Designing a nanobody against the thioesterase YigI

The starting design is a nanobody of 121 residues that finds no well-defined position on its modeled target, the medium/long-chain acyl-CoA thioesterase YigI. All structures and effects on binding described here are computed estimates that have not been tested by experiment.

Target sequence: MLNDQQQQWTGHITAENQSDINMILEQLCIAFNSSPFYTHNNLKMRVVDGQIEGYVEMAAHLIGNVKFQILHGGVSATILDSMGGVVAMSELYRRSTPETFEETTKKVGKLATLDLRVDYLAPGRGKYFIAKAQVVRLGRKSCLMRMDLHNDQGIHIATGTASYVY

Starting nanobody: QVQLVESGGGLVQAGGSLRLSCAASGFRIQVWRMEWYRQAPGKEREGLAAIGPAGHGTRYADSVKGRFTISRDNAKNTVYLQMNSLKPEDTAVYYCNVQLEILGISLPAYWGQGTQVTVSA

Predicted starting complex, target first:
Amino acid sequence: MLNDQQQQWTGHITAENQSDINMILEQLCIAFNSSPFYTHNNLKMRVVDGQIEGYVEMAAHLIGNVKFQILHGGVSATILDSMGGVVAMSELYRRSTPETFEETTKKVGKLATLDLRVDYLAPGRGKYFIAKAQVVRLGRKSCLMRMDLHNDQGIHIATGTASYVY
Amino acid sequence: QVQLVESGGGLVQAGGSLRLSCAASGFRIQVWRMEWYRQAPGKEREGLAAIGPAGHGTRYADSVKGRFTISRDNAKNTVYLQMNSLKPEDTAVYYCNVQLEILGISLPAYWGQGTQVTVSA
């Protein structure tokens, strides 16, 4: 069956542009992974199954509660904020067309956190942590994202919501 | 898998012309900034020409301005470098690349393997 030639440039990836988004996802990861701030927080972005995820290896400088050897709550918040931002950027590109690509790049370049709420669900204990984000609403000038942090045993450490403007 | 393959290099006499091709796969060239570079033996890689996303401008290094022309054919997913009035100092391996500038980071994403151009006196 021929692919649907009627695929719309309405913010969804078509079969025709899937490889573009894969390249964009990898470039976003490279850009974030080059930042000293994210390197200092042991946060590495990576592409898994067509989505950007954050990988964080536990280290002594990330510990807030020395007695119990758990992540500082601010580190968890930093990870979630970063994840919401980069996934929002990726979703803006995923919905772009060749005609809107330059406009999308400008939005991504000025994307900024408006607010962040974090709920801490369990002690931040583990060998490593996986951070994920998903779109709740992606608007023309702003978005609402949900982010989640799990440890290496699958325990849900924290969840957050954040708004980003662009 | 993103891949860039250069072709069209060879031996040419000074004053001659060559057209290099950069065939891309794994992405659509029309939405990206595409560039040509060269590297002569013992020298650093030198940027020559750039073409922005579809319908946007081109840029050239002073050393090739007026002699080289970058262009693209979106239907063939191929970028070209037309090189005219070639000089022996144009002898080098020529590479294309694709770049994405996000967040002020200009790390090139992908490079081709290169094609040799040799210009004899």
């Amino acid at each position: 069956m021929l692919n649907d030639q009627q695929q719309q440039w309405t913010g969804h990836i078509t079969a025709e542009n899937q490889s573009d988004i894969n390249m964009i996802l990898e470039q976003l990861c490279i850009a974030f992974n080059s930042s000293p701030f994210y390197t200092h927080n042991n946060l590495k972005m990576r592409v898994v199954d067509g989505q950007i995820e954050g990988y964080v290896e536990m280290a002594a400088h990330l510990i807030g509660n020395v007695k119990f050897q758990i992540l500082h709550g601010g580190v968890s918040a930093t990870i979630l904020d970063s994840m919401g931002g980069v996934v929002a950027m990726s979703e803006l590109y995923r919905r772009s067309t060749p005609e809107t690509f330059e406009e999308t790049t400008k939005k991504v370049g000025k994307l900024a956190t408006l607010d962040l709420r974090v709920d801490y669900l369990a002690p931040g204990r583990g060998k490593y942590f996986i951070a994920k984000a998903q779109v709740v609403r992606l608007g023309r000038k702003s978005c609402l994202m949900r982010m989640d942090l799990h440890n290496d045993q699958g325990i849900h450490i924290a969840t957050g919501t954040a708004s980003y403007v662009y | 898998q993103v891949q860039l393959v250069e072709s069209g290099g060879g031996l040419v006499q000074a004053g001659g012309s060559l057209r290099l091709s950069c065939a891309a796969s794994g992405f659509r060239i029309q939405v990206w900034r595409m560039e040509w570079y060269r590297q002569a033996p013992g020298k650093e890689r030198e940027g020559l020409a750039a073409i922005g996303p579809a319908g946007h401008g081109t840029r050239y290094a002073d050393s090739v301005k007026g002699r080289f022309t970058i262009s693209r054919d979106n239907a063939k997913n191929t970028v070209y470098l037309q090189m005219n009035s070639l000089k022996p100092e144009d002898t080098a391996v020529y590479y294309c690349n694709v770049q994405l500038e996000i967040l002020g980071i200009s790390l090139p994403a992908y490079w081709g393997q290169g094609t040799q151009v040799t210009v004899s006196a």

Residues are numbered sequentially along each chain, without an antibody numbering scheme. Each candidate is built from, and compared with, the best design so far, called the incumbent. Replacements are always in the nanobody, and the residues they touch belong to the target.

The first candidate changes isoleucine 102 to leucine and alanine 109 to leucine, both in CDR3, where neither has a dependable contact yet. The pair is expected to help greatly, and this design becomes the incumbent. Leu102 settles against the target's Gln27, Leu28 and Tyr93, and Leu109 against Met23 and Glu26. Two nonpolar anchors probably fix the loop in place, though their separate shares are unknown.

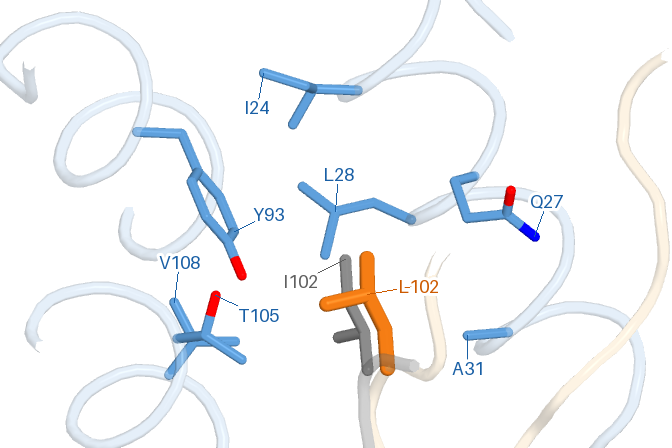
Isoleucine 102 to leucine near target Gln27, Leu28 and Tyr93, with the old side chain gray, the new one orange and target residues blue. Throughout, dashed lines are the polar contacts of just the one model drawn; only those that persist from model to model count as bonds in the text.

Next come glutamine 30 to glutamate in CDR1 and valine 98 to tryptophan in CDR3. The glutamine grazes the target's Pro98 and Glu99, and the valine rests on Met23. The changes are expected to hurt badly. Glu30 meets Pro98 and Trp98 keeps Met23, but the nanobody shifts and its Leu100 loses a backbone hydrogen bond to Gln27. Tryptophan's bulk or a negative charge near Glu99 could be responsible.

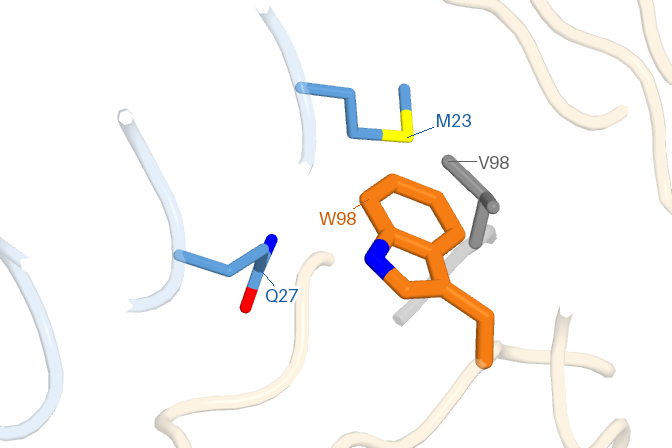
Valine 98 to tryptophan beside target Met23 and Gln27.

Another candidate combines leucine 100 to asparagine with glutamate 101 to aspartate. The leucine touches the target's Gln27 and Phe101, with a backbone hydrogen bond to the former, while the glutamate has no steady partner. The combination is expected to hurt considerably. Asn100 merely leans on Gln27, and the nanobody's Leu107 also loses its hydrogen bond to that residue and its contact with Ile30, suggesting a loosened loop.

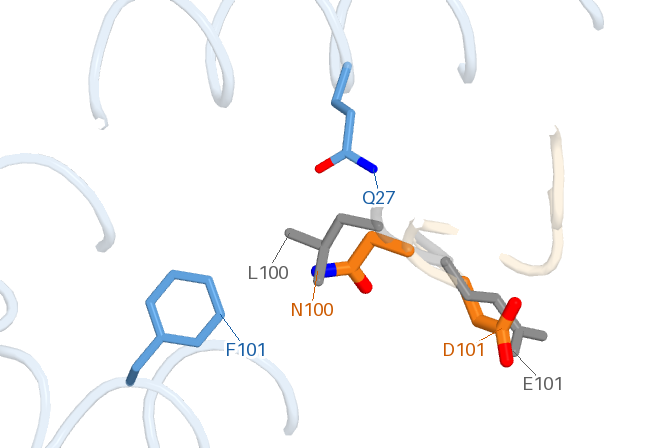
Leucine 100 to asparagine and glutamate 101 to aspartate, with target Gln27 and Phe101.

Leucine 100 to asparagine is then tried with leucine 107 to phenylalanine and proline 108 to arginine. Leu107 lies on the target's Ile30 and bonds to Gln27 through its backbone, while Pro108 has no steady contact. This set is expected to help, and all three replacements enter the incumbent. Asn100 now hydrogen-bonds to Gln27, Phe107 covers both Gln27 and Ile30, and Arg108 finds no partner. Amide pairing and a broad ring plausibly suit this helix face, but no single change can take the credit.

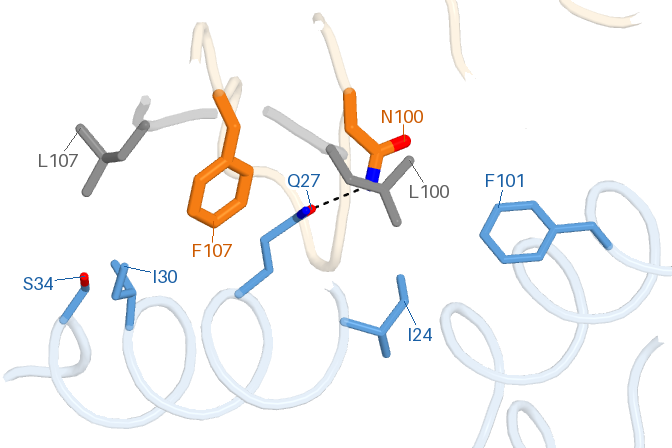
Leucine 107 to phenylalanine and leucine 100 to asparagine near target Gln27, Ile30 and Phe101.

Arginine 28 to threonine alters a CDR1 residue that holds the target's Asp20 by a salt bridge and a backbone hydrogen bond. It is expected to make little difference, so arginine stays. In a shifted pose, Thr28 keeps the backbone bond and adds another hydrogen bond to Asp20, as does the nanobody's Trp32. These apparently compensate for the salt bridge.

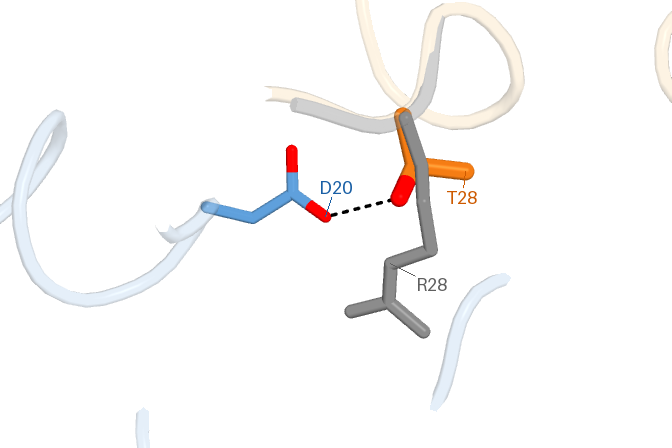
Arginine 28 to threonine at target Asp20, with the old nanobody laid onto the new pose.

Asparagine 100 to tyrosine and leucine 102 to asparagine together change the hydrogen-bond partner of the target's Gln27 and the side chain lying against Gln27, Leu28 and Tyr93. They are expected to hurt severely. No reliable pose remains, perhaps because an amide suits the leucine's largely nonpolar seat poorly, or because tyrosine crowds the loop.

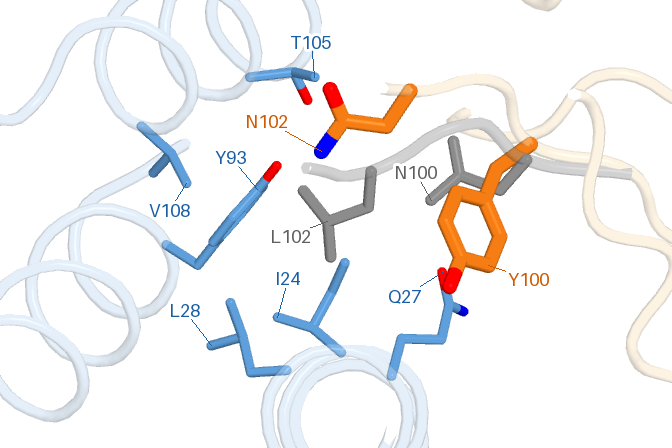
Leucine 102 to asparagine and asparagine 100 to tyrosine, laid onto the earlier pose near target Gln27, Leu28 and Tyr93.

Phenylalanine 107 to glutamate exchanges the ring covering the target's Gln27 and Ile30 for an acid. On its own, this is expected to hurt greatly. The nanobody moves, and Glu107 keeps only Ile30. A carboxylate is probably a poor substitute for the ring's flat, nonpolar face.

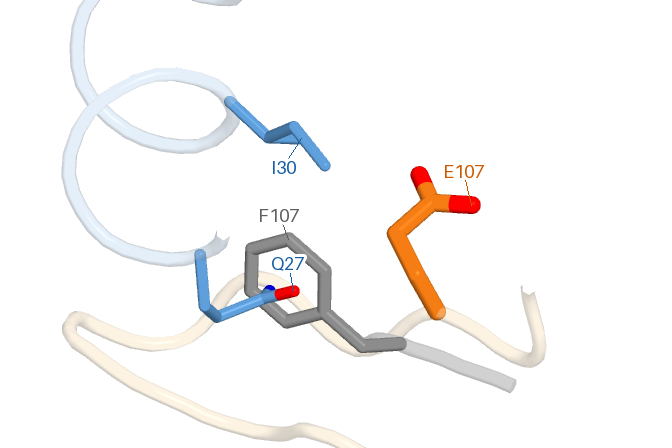
Phenylalanine 107 to glutamate beside target Gln27 and Ile30, with the old nanobody laid onto the new pose.

Leucine 103 to valine shortens a CDR3 side chain nestled among the target's Ala31, Phe32, Met89 and Val108. Small as it is, the replacement is expected to hurt a great deal. The pose shifts, and valine retains Phe32 and Met89 but loses the other two. Filling this hydrophobic pocket seems to require leucine's reach.

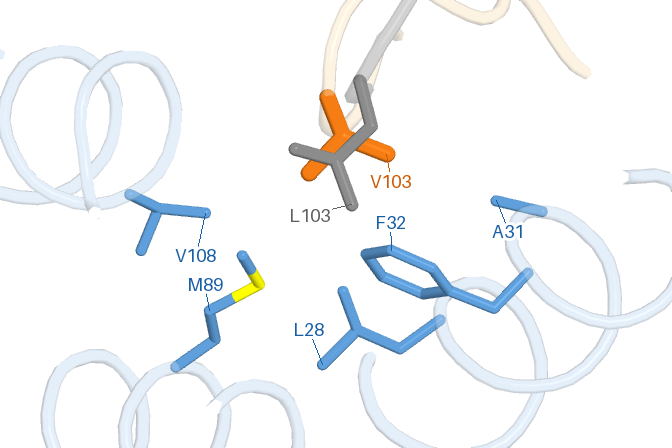
Leucine 103 to valine among target Ala31, Phe32, Met89 and Val108, with the old nanobody laid onto the new pose.

Arginine 28 to lysine is paired with isoleucine 105 to glutamate. The arginine binds the target's Asp20, and the isoleucine sits on Ala31. This candidate is expected to hurt markedly. The model can no longer place it with confidence. Since position 28 tolerates threonine, the charge beside nonpolar Ala31 is the likelier cause, although it is not tested alone.

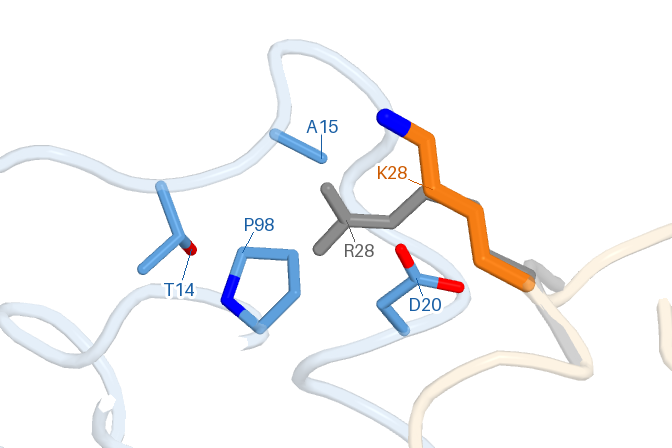
Arginine 28 to lysine, laid onto the earlier pose near target Asp20 and Pro98.

Leucine 102 to alanine trims the side chain that touches the target's Gln27, Leu28 and Tyr93. The truncation is expected to hurt sharply. Alanine reaches only Gln27, and as the nanobody shifts, its Leu103 loses Val108 and its Gly26 loses a backbone hydrogen bond to Ser19. Leu102 thus appears to steady the wider interface.

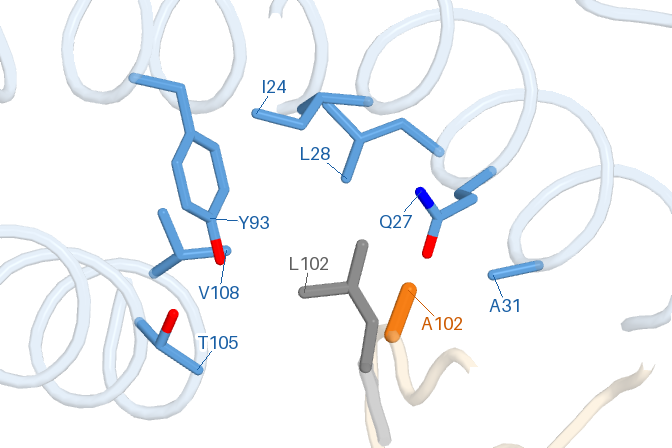
Leucine 102 to alanine near target Gln27, Leu28 and Tyr93.

Phenylalanine 107 to arginine puts a positive charge where the ring meets the target's Gln27 and Ile30. This is expected to hurt, though less than glutamate. Arg107 keeps only Ile30, while the altered pose gives the nanobody's Trp32 a hydrogen bond to Asp20 and its Asn100 a backbone bond to Gln27. Those gains may soften the loss of the ring.

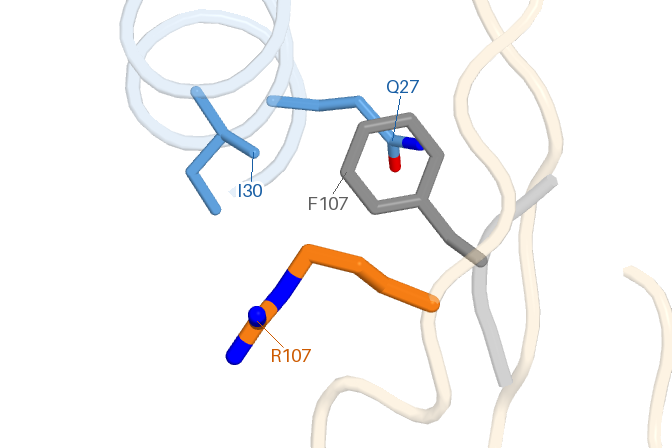
Phenylalanine 107 to arginine beside target Gln27 and Ile30.

The next candidate carries glycine 26 to serine, arginine 28 to tyrosine and leucine 109 to threonine. The original residues engage the target's Ser19, Asp20 and Gln27, respectively. Together the replacements are expected to hurt substantially. Ser26 only brushes the target, Tyr28 keeps the backbone bond to Asp20 without a salt bridge, and Thr109 has no steady contact. Several small losses probably add up.

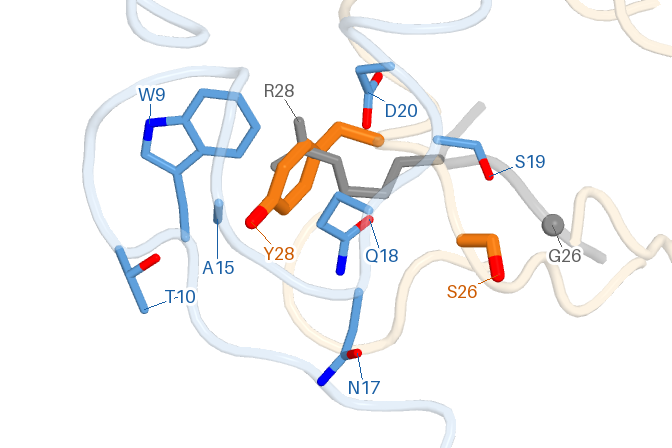
Arginine 28 to tyrosine and glycine 26 to serine near target Gln18, Ser19 and Asp20.

Phenylalanine 107 to alanine and tyrosine 110 to leucine remove two CDR3 rings, one on the target's Gln27 and Ile30, the other on Met23. Their removal is expected to hurt heavily. The pose changes, Ala107 touches only Ile30, and Leu110 loses Met23. The smaller side chains likely cover too little of the helix.

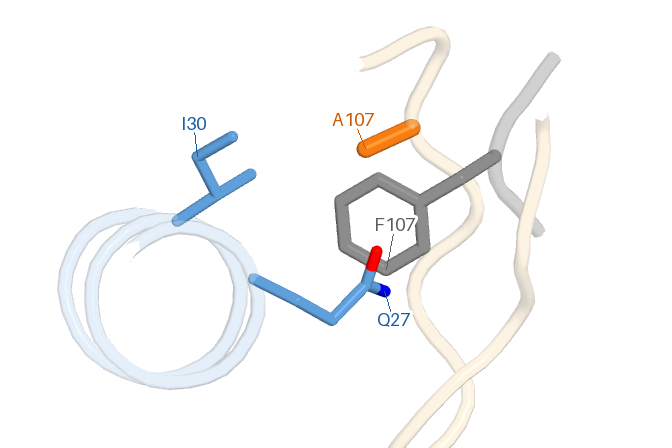
Phenylalanine 107 to alanine beside target Gln27 and Ile30.

Arginine 28 to leucine, valine 31 to asparagine and leucine 103 to isoleucine act at three sites: the target's Asp20, its Pro98 and Phe101, and the pocket around Phe32 and Met89. The trio is expected to hurt severely. No dependable pose emerges. Lost polar pairing, an amide on a nonpolar patch and altered branching in the pocket are all possible causes.

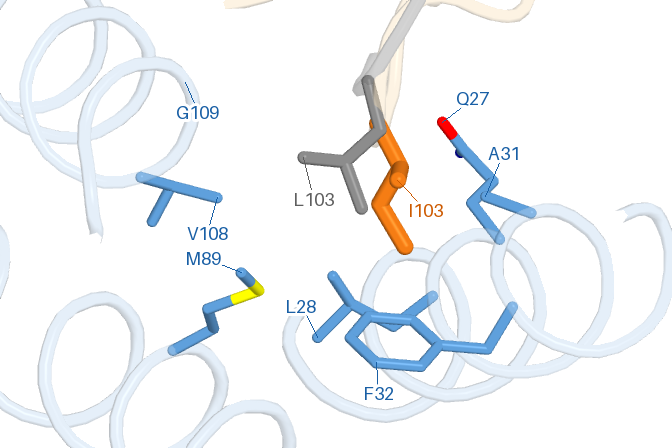
Leucine 103 to isoleucine, laid onto the earlier pose among target Ala31, Phe32, Met89 and Val108.

Glutamate 101 to aspartate now appears alone, shortening a residue that only skims the target's Thr105. It is expected to help, and the candidate becomes the incumbent. Asp101 is just as peripheral, so its own contacts do not explain the gain. Elsewhere, the nanobody's Val98 regains Met23 and its Leu109 trades Gln27 for Glu26 and Ile30, hinting at an effect on loop shape. Asn100 and Asp101 fared poorly together before positions 107 and 108 changed, so context evidently matters.

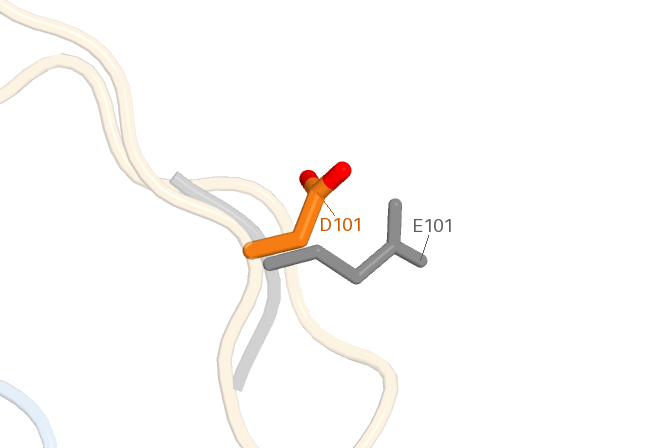
Glutamate 101 to aspartate, with no target residue close enough to be drawn.

Leucine 48 to phenylalanine in the framework and alanine 50 to aspartate in CDR2 involve residues with no steady target contact. They are expected to hurt greatly. Neither new residue gains a partner, yet the nanobody's Leu102 loses Tyr93 and its Leu109 loses Glu26. The effect is presumably indirect, perhaps through the structure supporting CDR3.

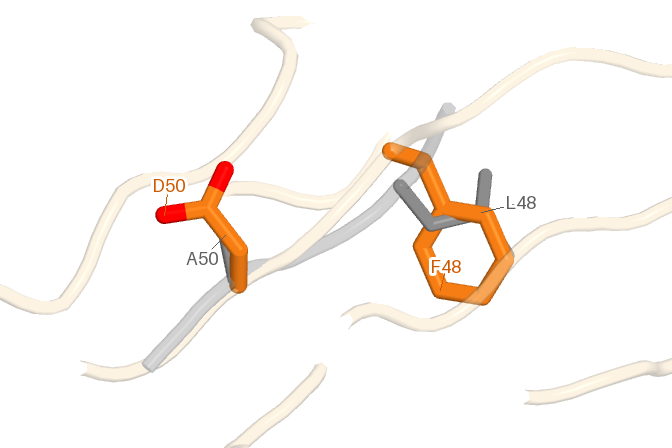
Leucine 48 to phenylalanine and alanine 50 to aspartate, with the old nanobody laid onto the new pose and no target residue in range.

Aspartate 101 to asparagine accompanies phenylalanine 107 to arginine, changing the residue near the target's Thr105 and the ring on Gln27 and Ile30. This pairing is expected to hurt badly. Asn101 has no steady contact. Arg107 keeps Ile30 and hydrogen-bonds to Ser34 but loses Gln27, and the nanobody's Leu102 loses Tyr93. One new polar bond seems unable to repay the lost packing.

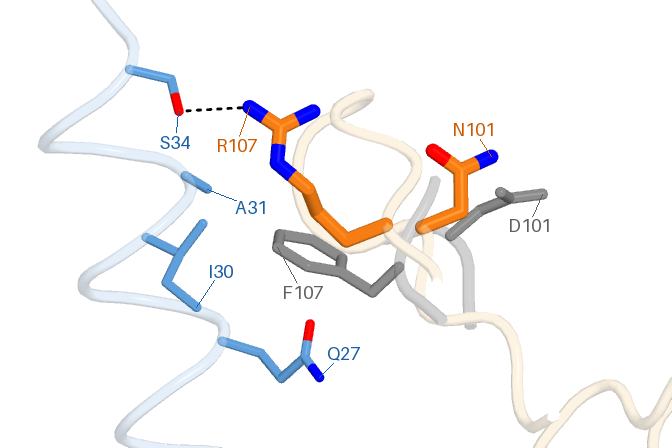
Phenylalanine 107 to arginine and aspartate 101 to asparagine near target Gln27, Ile30 and Ser34.

The best design overall therefore carries Asn100, Asp101, Leu102, Phe107, Arg108 and Leu109. It has a confidently modeled interface and is predicted to bind far better than the start.

Final nanobody: QVQLVESGGGLVQAGGSLRLSCAASGFRIQVWRMEWYRQAPGKEREGLAAIGPAGHGTRYADSVKGRFTISRDNAKNTVYLQMNSLKPEDTAVYYCNVQNDLLGISFRLYWGQGTQVTVSA

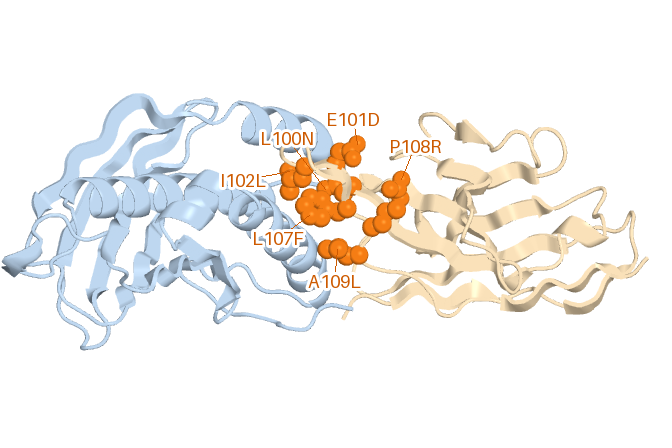
The final complex, with the target pale blue, the nanobody pale orange and side chains that differ from the start as orange spheres.

The predictions favor a nanobody that covers the target's helix from Ser19 to Phe32 with nonpolar side chains and a few polar links. The clearest preferences are in CDR3: leucine at 102 against Leu28 and Tyr93, leucine at 103 against Ala31, Phe32 and Met89, and phenylalanine at 107 across Gln27 and Ile30. With less direct evidence, they favor Asn100 bonding to Gln27, nonpolar residues at 105 and 109, and Tyr110 on Met23 and Glu26. Position 101 does better with aspartate than glutamate in this loop, despite its negligible contact.

In CDR1, the models favor Gly26 bonding to Ser19, a polar partner for Asp20 at position 28, either arginine or threonine, and Val31 and Trp32 against the target's Phe101. They argue against shortening the leucines at 102 and 103, putting a charge at 107, or assuming that residues away from the interface can be changed freely.